Engineer: The target is a bacterial protein with a ParE-like toxin domain, from a type II toxin-antitoxin system. Its site spans the N-terminal strand, a helical face and a loop between strands. The binder is an antibody Fv, numbered sequentially along each chain.

Target: MRLLETAKFQRLRKRLKDRQEHDALKEAVLRILEDPSAGKKLKGEFKDLLSYRFQVRGRARRLIYKRDGDTITLLSFGPRQGVYK

Starting design: VH: DVQLQESGPSLVKPSQTLSLTCSVTGDSIKGKDWSWIRKFPGNRLEYMGFVMSNGSTIYNPSLKSRISITRDTSKNQYYLDLNSVTTEDTATYYCANLARGYWGQGTLVTVSA VL: DIVLTQSPATLSVTPGNSVSLSCRASQSIRFLLHWYQQKSHESPRLLIKYASILASGIPSRFSGSGSGTDFTLSINSVETEDFGMYFCQQSTTVLATFGGGTKLEIK

Predicted starting complex, target first:
Amino acid sequence: MRLLETAKFQRLRKRLKDRQEHDALKEAVLRILEDPSAGKKLKGEFKDLLSYRFQVRGRARRLIYKRDGDTITLLSFGPRQGVYK
Amino acid sequence: DVQLQESGPSLVKPSQTLSLTCSVTGDSIKGKDWSWIRKFPGNRLEYMGFVMSNGSTIYNPSLKSRISITRDTSKNQYYLDLNSVTTEDTATYYCANLARGYWGQGTLVTVSA
Amino acid sequence: DIVLTQSPATLSVTPGNSVSLSCRASQSIRFLLHWYQQKSHESPRLLIKYASILASGIPSRFSGSGSGTDFTLSINSVETEDFGMYFCQQSTTVLATFGGGTKLEIK
Repeated sequence: MRLLETAKFQRLRKRLKDRQEHDALKEAVLRILEDPSAGKKLKGEFKDLLSYRFQVRGRARRLIYKRDGDTITLLSFGPRQGVYK
Repeated sequence: DVQLQESGPSLVKPSQTLSLTCSVTGDSIKGKDWSWIRKFPGNRLEYMGFVMSNGSTIYNPSLKSRISITRDTSKNQYYLDLNSVTTEDTATYYCANLARGYWGQGTLVTVSA
Repeated sequence: DIVLTQSPATLSVTPGNSVSLSCRASQSIRFLLHWYQQKSHESPRLLIKYASILASGIPSRFSGSGSGTDFTLSINSVETEDFGMYFCQQSTTVLATFGGGTKLEIK
């Protein structure tokens, strides 16, 4: 799969300083690349987006992405609150 | 198993259009991205462009005015047209799906007067 | 554009020995680096995807490592069928780019 990132996603990823957060995010991205349908389809204005649930030290996180054919675009990640912005 | 096969002329004269066909068996071309890649003498690979799952195309800027990639989903084929060729377009041409790591066997096209 | 630089250009090895091939990116591509083998007159064959994941049907003597800008393909105990060209490809941009290749040949 081709993997693209939005500018927002890149800024969020580069601000991570904790190795456990980096590793958890990488694993979540690999899961999506291996199974693009693993995320839950969102509703309403975000209906073209998917949300993949993952955890860092037992705390819930979301990875927001879209799929166009063989391309995955990563848009955002983080705690449930605010991740869709 | 998925197989990709290039077909077309092996010799093209300068200023002509190079036209190639990729026939895909074992999978549908719908919903996937399909590429043309060429290998020059000296083993340099160039990604020429692809047709997206929605039918739109992305081309390498170095080829933008000369390249066209189209598809026919009913025949499970996609195509390369490269206009106004020169001897510098002599290469082995591959069709590919990079997301899945599938490549054709390649076809050598020589551009010569 | 992201340039992938492979080294060495040619690597001579006696069957049974182990080797490592290098691919270096001009900027970070994280883990989005893939390795192919291409023998004469054959299609490229995907070996390693996403830096370290073995592709389906590939022998375990092949492995990949690295992230960011520096990547390595390792072959433990090279076999005679392993000789040929090896190249890397990145998938972080709309248009993929490729390394210049390493030729693995018998010593």

Analyst: All structures and binding changes here come from computational prediction, with nothing measured in a lab. Each design is built on and compared with the incumbent, the best so far.

Engineer: How would binding shift with heavy-chain Asp33Asn/Phe50Leu and light-chain Tyr50Gln?

Analyst: It would likely weaken sharply, and no reliable pose emerges. In the incumbent, heavy-chain Asp33 forms a salt bridge with target Arg2, and heavy-chain Phe50 rests against that arginine. Light-chain Tyr50 hydrogen-bonds to the target's Met1 backbone and covers its Leu30 and Leu33. Losing the charge or either ring could be responsible.

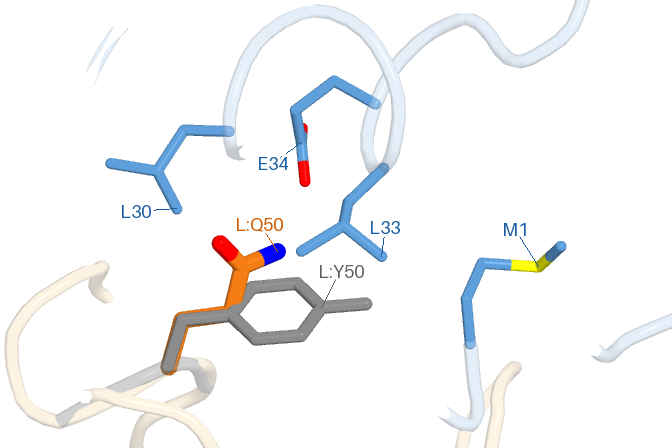
Light-chain Tyr50Gln is overlaid on the incumbent's pose, with the old side chain gray, the new one orange and target Met1, Leu30, Leu33 and Glu34 blue. The close-ups each come from a single predicted structure, whose polar contacts are dashed; the text goes by what most predictions agree on, which may be fewer bonds.

Engineer: Is heavy-chain Asp33Leu with light-chain Tyr50Leu/Thr93Asn bad news for binding?

Analyst: Yes, predicted binding suffers, and the pose changes. Heavy-chain Leu33, unable to form a salt bridge with target Arg2, lies against target Glu34. Light-chain Leu50 meets target Lys26, Glu27 and Leu30, without the tyrosine's backbone bond. Light-chain position 93 goes from marginal contact to nothing steady. The lost polar bonds may have oriented the antibody.

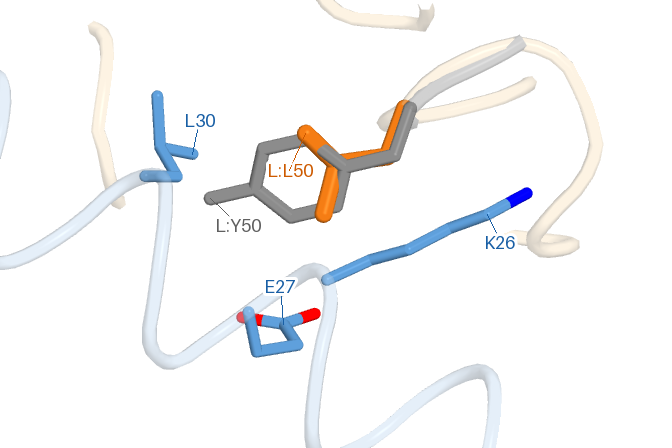
Light-chain Tyr50Leu appears by target Lys26, Glu27 and Leu30, with the old binder overlaid on the new pose.

Engineer: If I introduce heavy-chain Ser53Lys and light-chain Tyr50Val, does binding go down?

Analyst: Yes, it is predicted to drop steeply, leaving no trustworthy pose. Heavy-chain Ser53 hydrogen-bonds to the backbone of target Gly69, where a long lysine may fit poorly. Valine is probably too short to replace the light-chain tyrosine across the target's leucines.

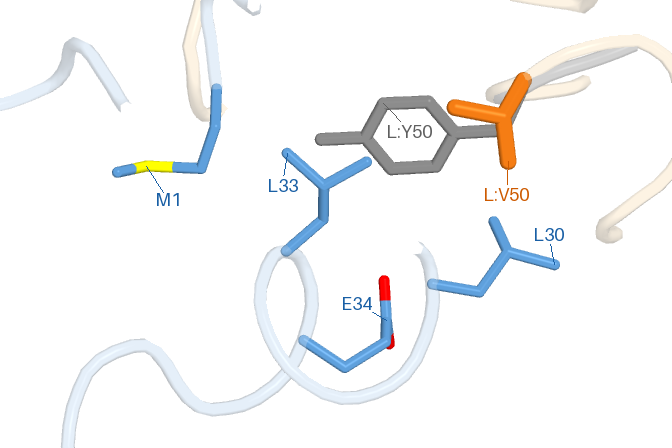
Light-chain Tyr50Val is overlaid on the incumbent's pose near target Met1, Leu30 and Leu33.

Engineer: Would heavy-chain Asp33Arg/Ala99Ser hurt how the binder sticks?

Analyst: Yes, it's predicted to hurt badly, and the docking becomes uncertain. Arginine puts a positive charge where target Arg2 had a negative partner, which suggests repulsion. Serine adds polarity where the alanine nestles against target Met1 and Asp70.

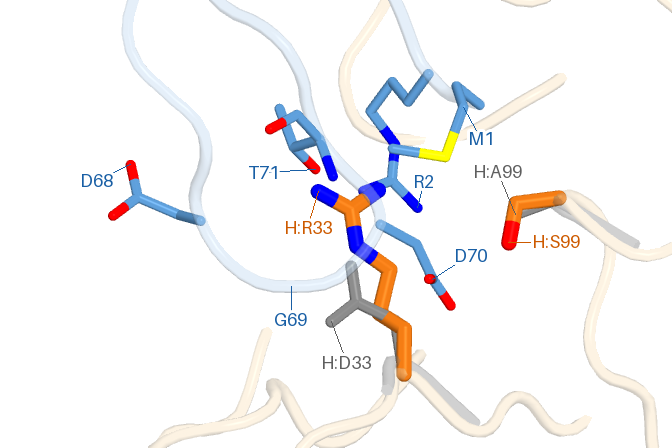
Heavy-chain Asp33Arg/Ala99Ser is overlaid on the incumbent's pose near target Met1, Arg2 and Asp70.

Engineer: What happens to binding with light-chain Phe31Met/Leu32Phe?

Analyst: It would likely weaken. Light-chain Phe31 spreads across target Lys26, Val29, Leu30 and Leu33, and methionine no longer reaches that last leucine. The new phenylalanine touches target Leu3, just as its predecessor does. The helix may prefer a broad ring to a flexible chain, though neither swap is isolated.

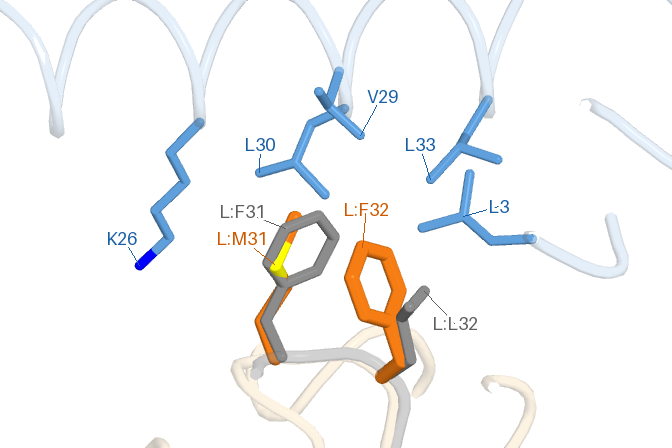
Light-chain Phe31Met/Leu32Phe is shown with target Leu3, Lys26, Val29, Leu30 and Leu33.

Engineer: Is heavy-chain Asn97Leu/Arg100Gln with light-chain Thr92Ile bad news?

Analyst: Yes, modelled binding suffers. Target Asp70 loses its hydrogen bond from heavy-chain Asn97 and its salt bridge with heavy-chain Arg100, and leucine offers a carboxylate no polar partner. Light-chain Ile92 only grazes target Leu3, while the backbone hydrogen bond between light-chain Ser91 and that leucine disappears. Any of these losses could contribute.

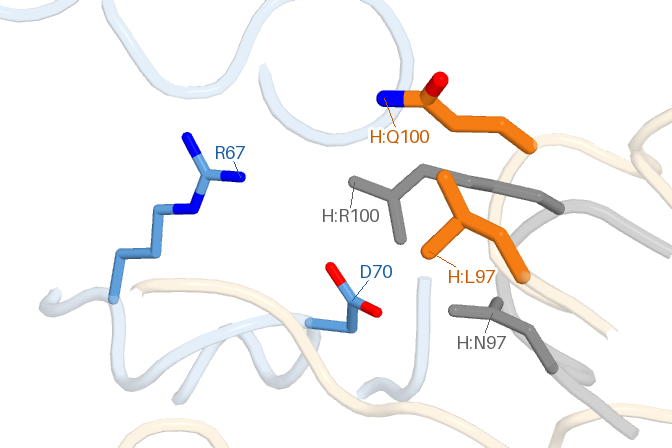
Heavy-chain Asn97Leu/Arg100Gln is shown with target Arg67 and Asp70.

Engineer: If I introduce heavy-chain Asp33Gly/Ser53Asn and light-chain Ser91Lys, does binding fall?

Analyst: Yes, computed binding falls a long way, with no dependable pose. Glycine removes the charge paired with target Arg2, and asparagine replaces the serine bonded to target Gly69. Light-chain Ser91 sits backbone to backbone with target Leu3, so there may be little room for lysine.

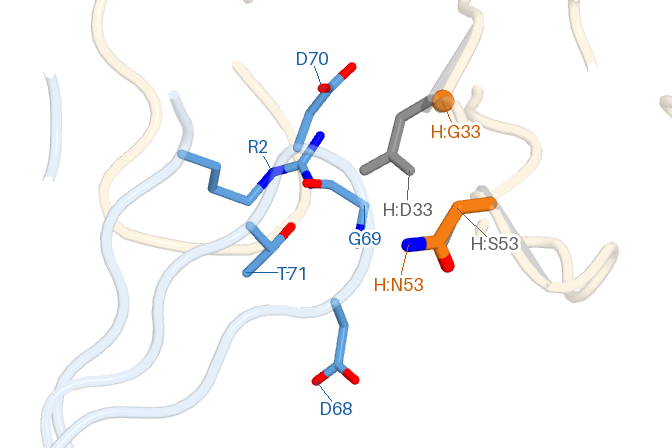
Heavy-chain Asp33Gly/Ser53Asn is overlaid on the incumbent's pose near target Arg2, Gly69 and Asp70.

Engineer: Would heavy-chain Phe50Tyr/Arg100Lys hurt?

Analyst: No, it's predicted to help, and both swaps pass into the new incumbent. Tyrosine keeps a ring against target Arg2 and adds a hydrogen bond to it. Lysine makes no lasting contact, giving up the salt bridge to target Asp70 but also relieving a like-charge approach to target Arg67. The added bond, the relief or both may explain the gain.

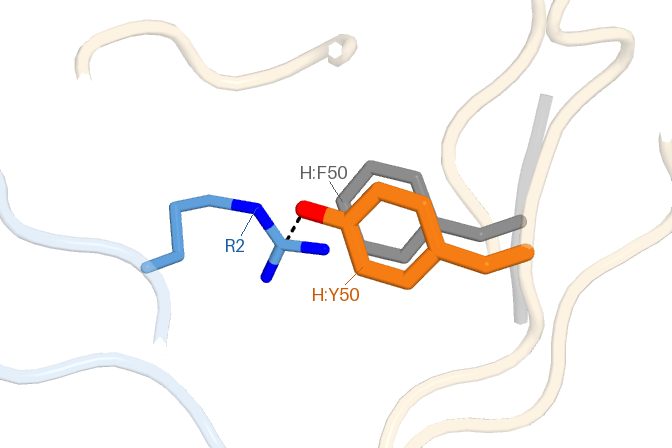
Heavy-chain Phe50Tyr is shown with target Arg2.

Engineer: How would binding shift with heavy-chain Gly31Leu and light-chain Arg30Tyr/Ser91Gly?

Analyst: It is predicted to strengthen, making this design the incumbent. Light-chain Tyr30 lies against target Arg13 without the old charge repulsion, which may outweigh losing the salt bridge to target Glu5. Light-chain Gly91 keeps the backbone bond with target Leu3 but drops the serine's bond to target Met1. Heavy-chain Leu31 has no steady contact. Nearby, heavy-chain Asp33 gains a hydrogen bond to the target's Asp70 backbone, while heavy-chain Ser53 loses its bond to target Gly69.

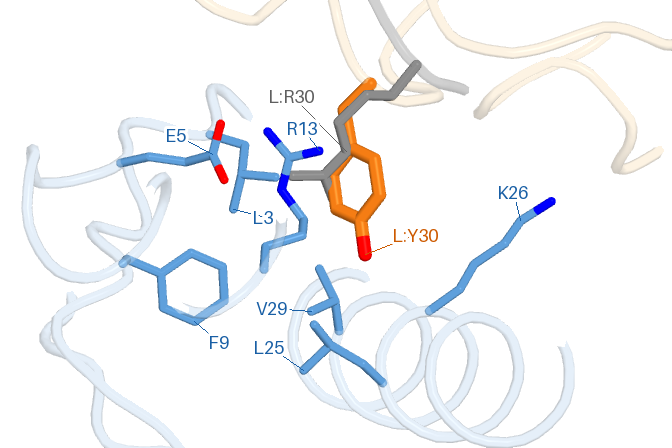
Light-chain Arg30Tyr is shown with target Glu5, Arg13 and their neighbours.

Engineer: Is heavy-chain Tyr50Phe with light-chain Tyr30Asn bad news?

Analyst: Yes, predicted binding suffers greatly. Phenylalanine still touches target Arg2 but lacks the hydroxyl to bond with it, and the small asparagine only brushes target Glu5 and Arg13. Heavy-chain Asp33 loses its new bond to target Asp70, although heavy-chain Lys32 now leans on that residue.

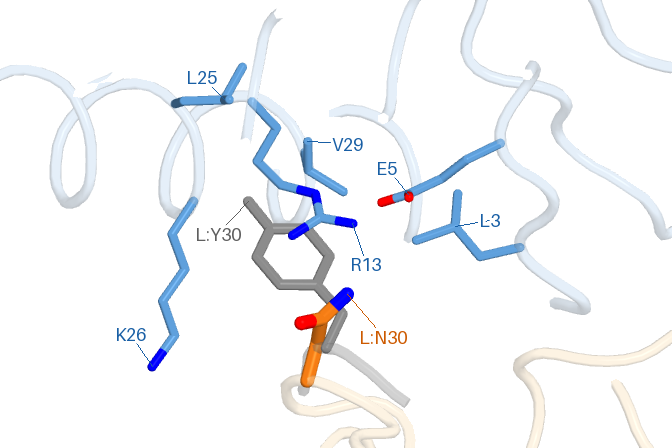
Light-chain Tyr30Asn is shown with target Glu5, Arg13 and their neighbours.

Engineer: If I introduce light-chain Tyr50Arg/Val94Ile, does binding go down?

Analyst: Yes, a large drop is predicted, without a credible pose. Arginine brings charge to the greasy patch at target Leu30 and Leu33. That seems more disruptive than enlarging the valine against target Leu4, but the effects can't be separated.

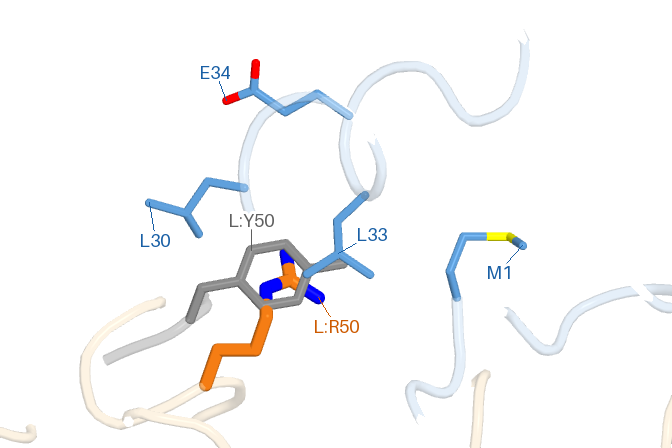
Light-chain Tyr50Arg is shown with target Met1, Leu30, Leu33 and Glu34.

Engineer: Would heavy-chain Asp33Glu with light-chain Tyr30Lys/Val94Ala hurt?

Analyst: Yes, it's expected to hurt severely, and the pose is unresolved. Glutamate keeps the charge, but its extra length may spoil the fit with target Arg2 and Asp70. Lysine returns a positive charge beside target Arg13, and alanine offers target Leu4 less surface.

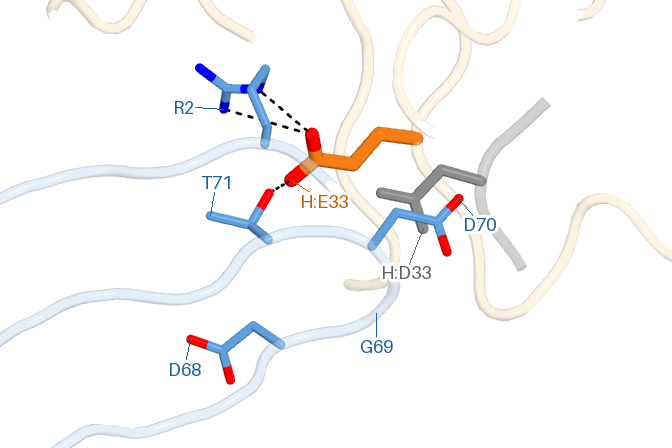
Heavy-chain Asp33Glu is shown with target Arg2 and Asp68 through Thr71.

Engineer: How would binding respond to heavy-chain Lys32Arg/Tyr50Val and light-chain Tyr30Arg?

Analyst: It would likely weaken a great deal. Heavy-chain Val50 loses touch with target Arg2, and heavy-chain Arg32 approaches the like-charged target Arg67. Light-chain Arg30 regains the salt bridge to target Glu5, along with the charge conflict at target Arg13. Hydrogen bonds also vanish from heavy-chain Asp33 to the target's Asp70 backbone and from light-chain Gly91 to target Leu3.

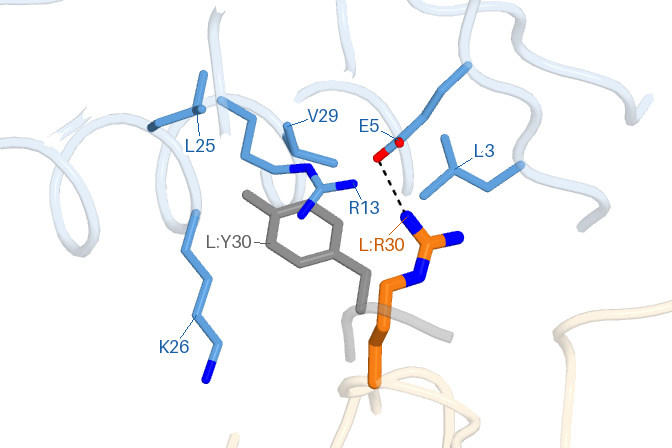
Light-chain Tyr30Arg is shown with target Leu3, Glu5 and Arg13.

Engineer: Is heavy-chain Tyr50Phe with light-chain Tyr30Arg/Thr92Leu bad news?

Analyst: Yes, modelled binding suffers heavily. The tyrosine's hydrogen bond to target Arg2 goes, light-chain Arg30 again sits by target Glu5 and Arg13, and light-chain Leu92 finds no stable partner. The same bonds to the target's Asp70 and Leu3 backbones are lost. Added packing, from heavy-chain Lys32 on target Asp70 and light-chain Ile53 on target Glu34, apparently can't compensate.

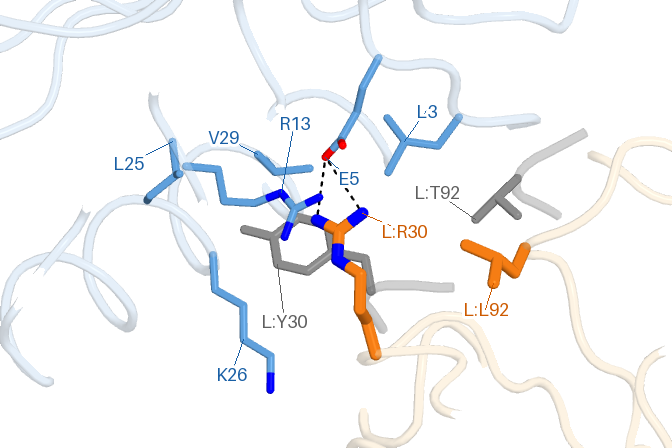
Light-chain Tyr30Arg/Thr92Leu is shown with target Leu3, Glu5 and Arg13.

Engineer: If I introduce light-chain Thr92Met/Thr93Trp, does binding fall?

Analyst: Yes, it is predicted to fall sharply. Both threonines merely skim the target's N-terminal strand. Methionine adds contact with target Glu5, and tryptophan still only grazes target Arg2 and Leu4. These contacts don't explain the loss.

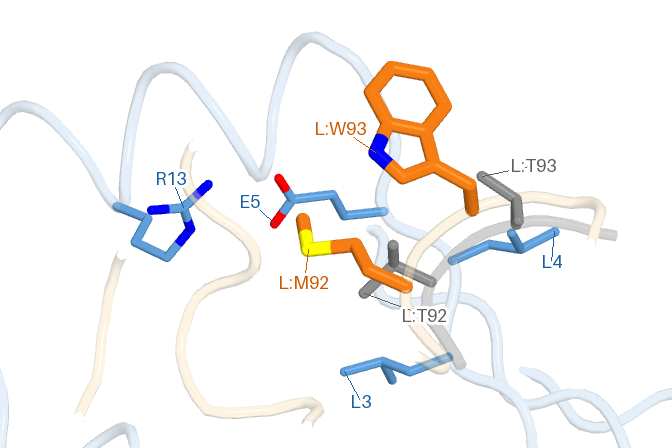
Light-chain Thr92Met/Thr93Trp is shown with target Leu3, Leu4, Glu5 and Arg13.

Engineer: Would light-chain Leu32Ser/Tyr50Arg hurt?

Analyst: Yes, it's predicted to hurt a lot, and no convincing pose forms. The leucine covers target Leu3, and the tyrosine covers target Leu30 and Leu33. A small polar residue and a charged one are probably poor matches for those nonpolar surfaces.

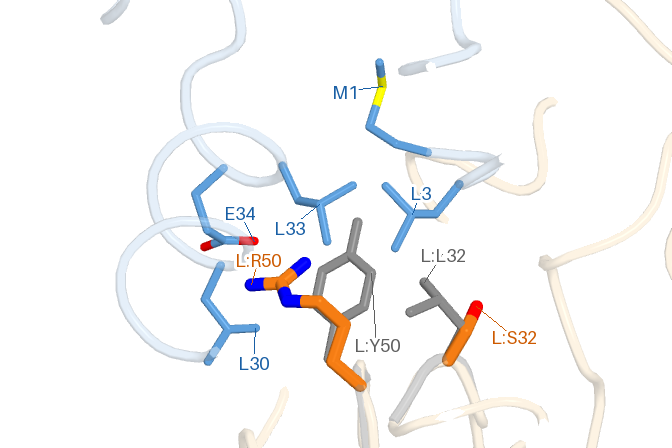
Light-chain Leu32Ser/Tyr50Arg is overlaid on the incumbent's pose near target Leu3, Leu30 and Leu33.

Engineer: How would binding shift with light-chain Tyr30Gln/Tyr50Phe/Ile53Lys?

Analyst: It would likely weaken drastically, with no reliable placement. Glutamine removes the ring against target Arg13, phenylalanine lacks the hydroxyl for the target's Met1 backbone, and lysine puts charge where isoleucine meets target Leu30. Keeping a ring at light-chain position 50 is not enough in this combination.

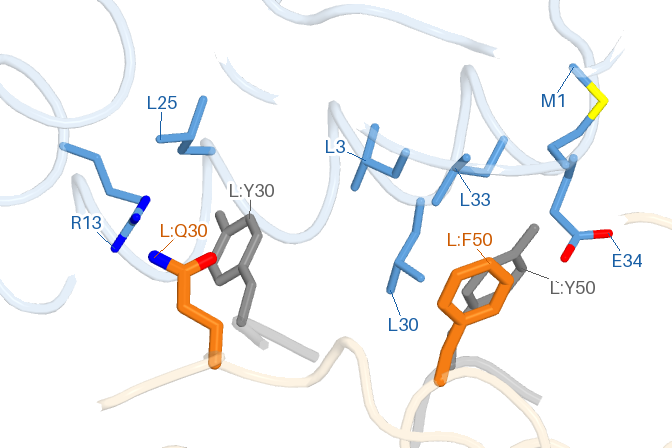
Light-chain Tyr30Gln/Tyr50Phe is shown with target Met1, Arg13, Leu30 and Leu33.

Engineer: Which design comes out best overall?

Analyst: The one carrying heavy-chain Gly31Leu/Phe50Tyr/Arg100Lys and light-chain Arg30Tyr/Ser91Gly. Its predicted binding is far better than the starting design's, and its interface is modelled with confidence.

Final design: VH: DVQLQESGPSLVKPSQTLSLTCSVTGDSIKLKDWSWIRKFPGNRLEYMGYVMSNGSTIYNPSLKSRISITRDTSKNQYYLDLNSVTTEDTATYYCANLAKGYWGQGTLVTVSA VL: DIVLTQSPATLSVTPGNSVSLSCRASQSIYFLLHWYQQKSHESPRLLIKYASILASGIPSRFSGSGSGTDFTLSINSVETEDFGMYFCQQGTTVLATFGGGTKLEIK

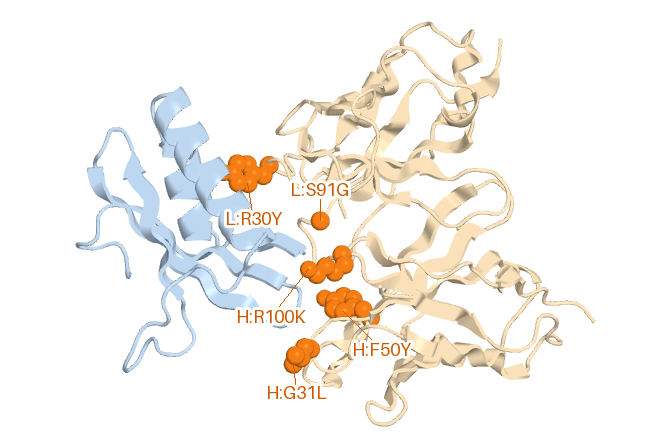
The whole final complex shows the target in pale blue, the binder in pale orange and the side chains changed from the start as orange spheres.

Engineer: What does this target want from a binder?

Analyst: The swaps come in groups, so individual roles are inferred. Around target Arg2 and Asp70, the predictions favor a polar heavy-chain network: a short acid at 33, hydrogen-bonding tyrosines at 47 and 50, and asparagine at 97, with a small alanine at 99.

On the light chain, they favor rings and nonpolar side chains. Its Phe31, Tyr50 and Ile53 cover the helix around target Leu30, with the tyrosine also bonding to target Met1, while its Leu32 and Val94 meet target Leu3 and Leu4. Light-chain Tyr30 gives target Arg13 an uncharged ring, light-chain Lys49 pairs with target Glu34, and a small residue at light-chain 91 bonds to the target's Leu3 backbone.

The predictions argue against replacing heavy-chain Asp33 or light-chain Tyr50, since every design that does so fares worse. They also disfavor positive charge facing the target's arginines, polar or charged side chains on its leucines, and extra bulk at light-chain 92 and 93.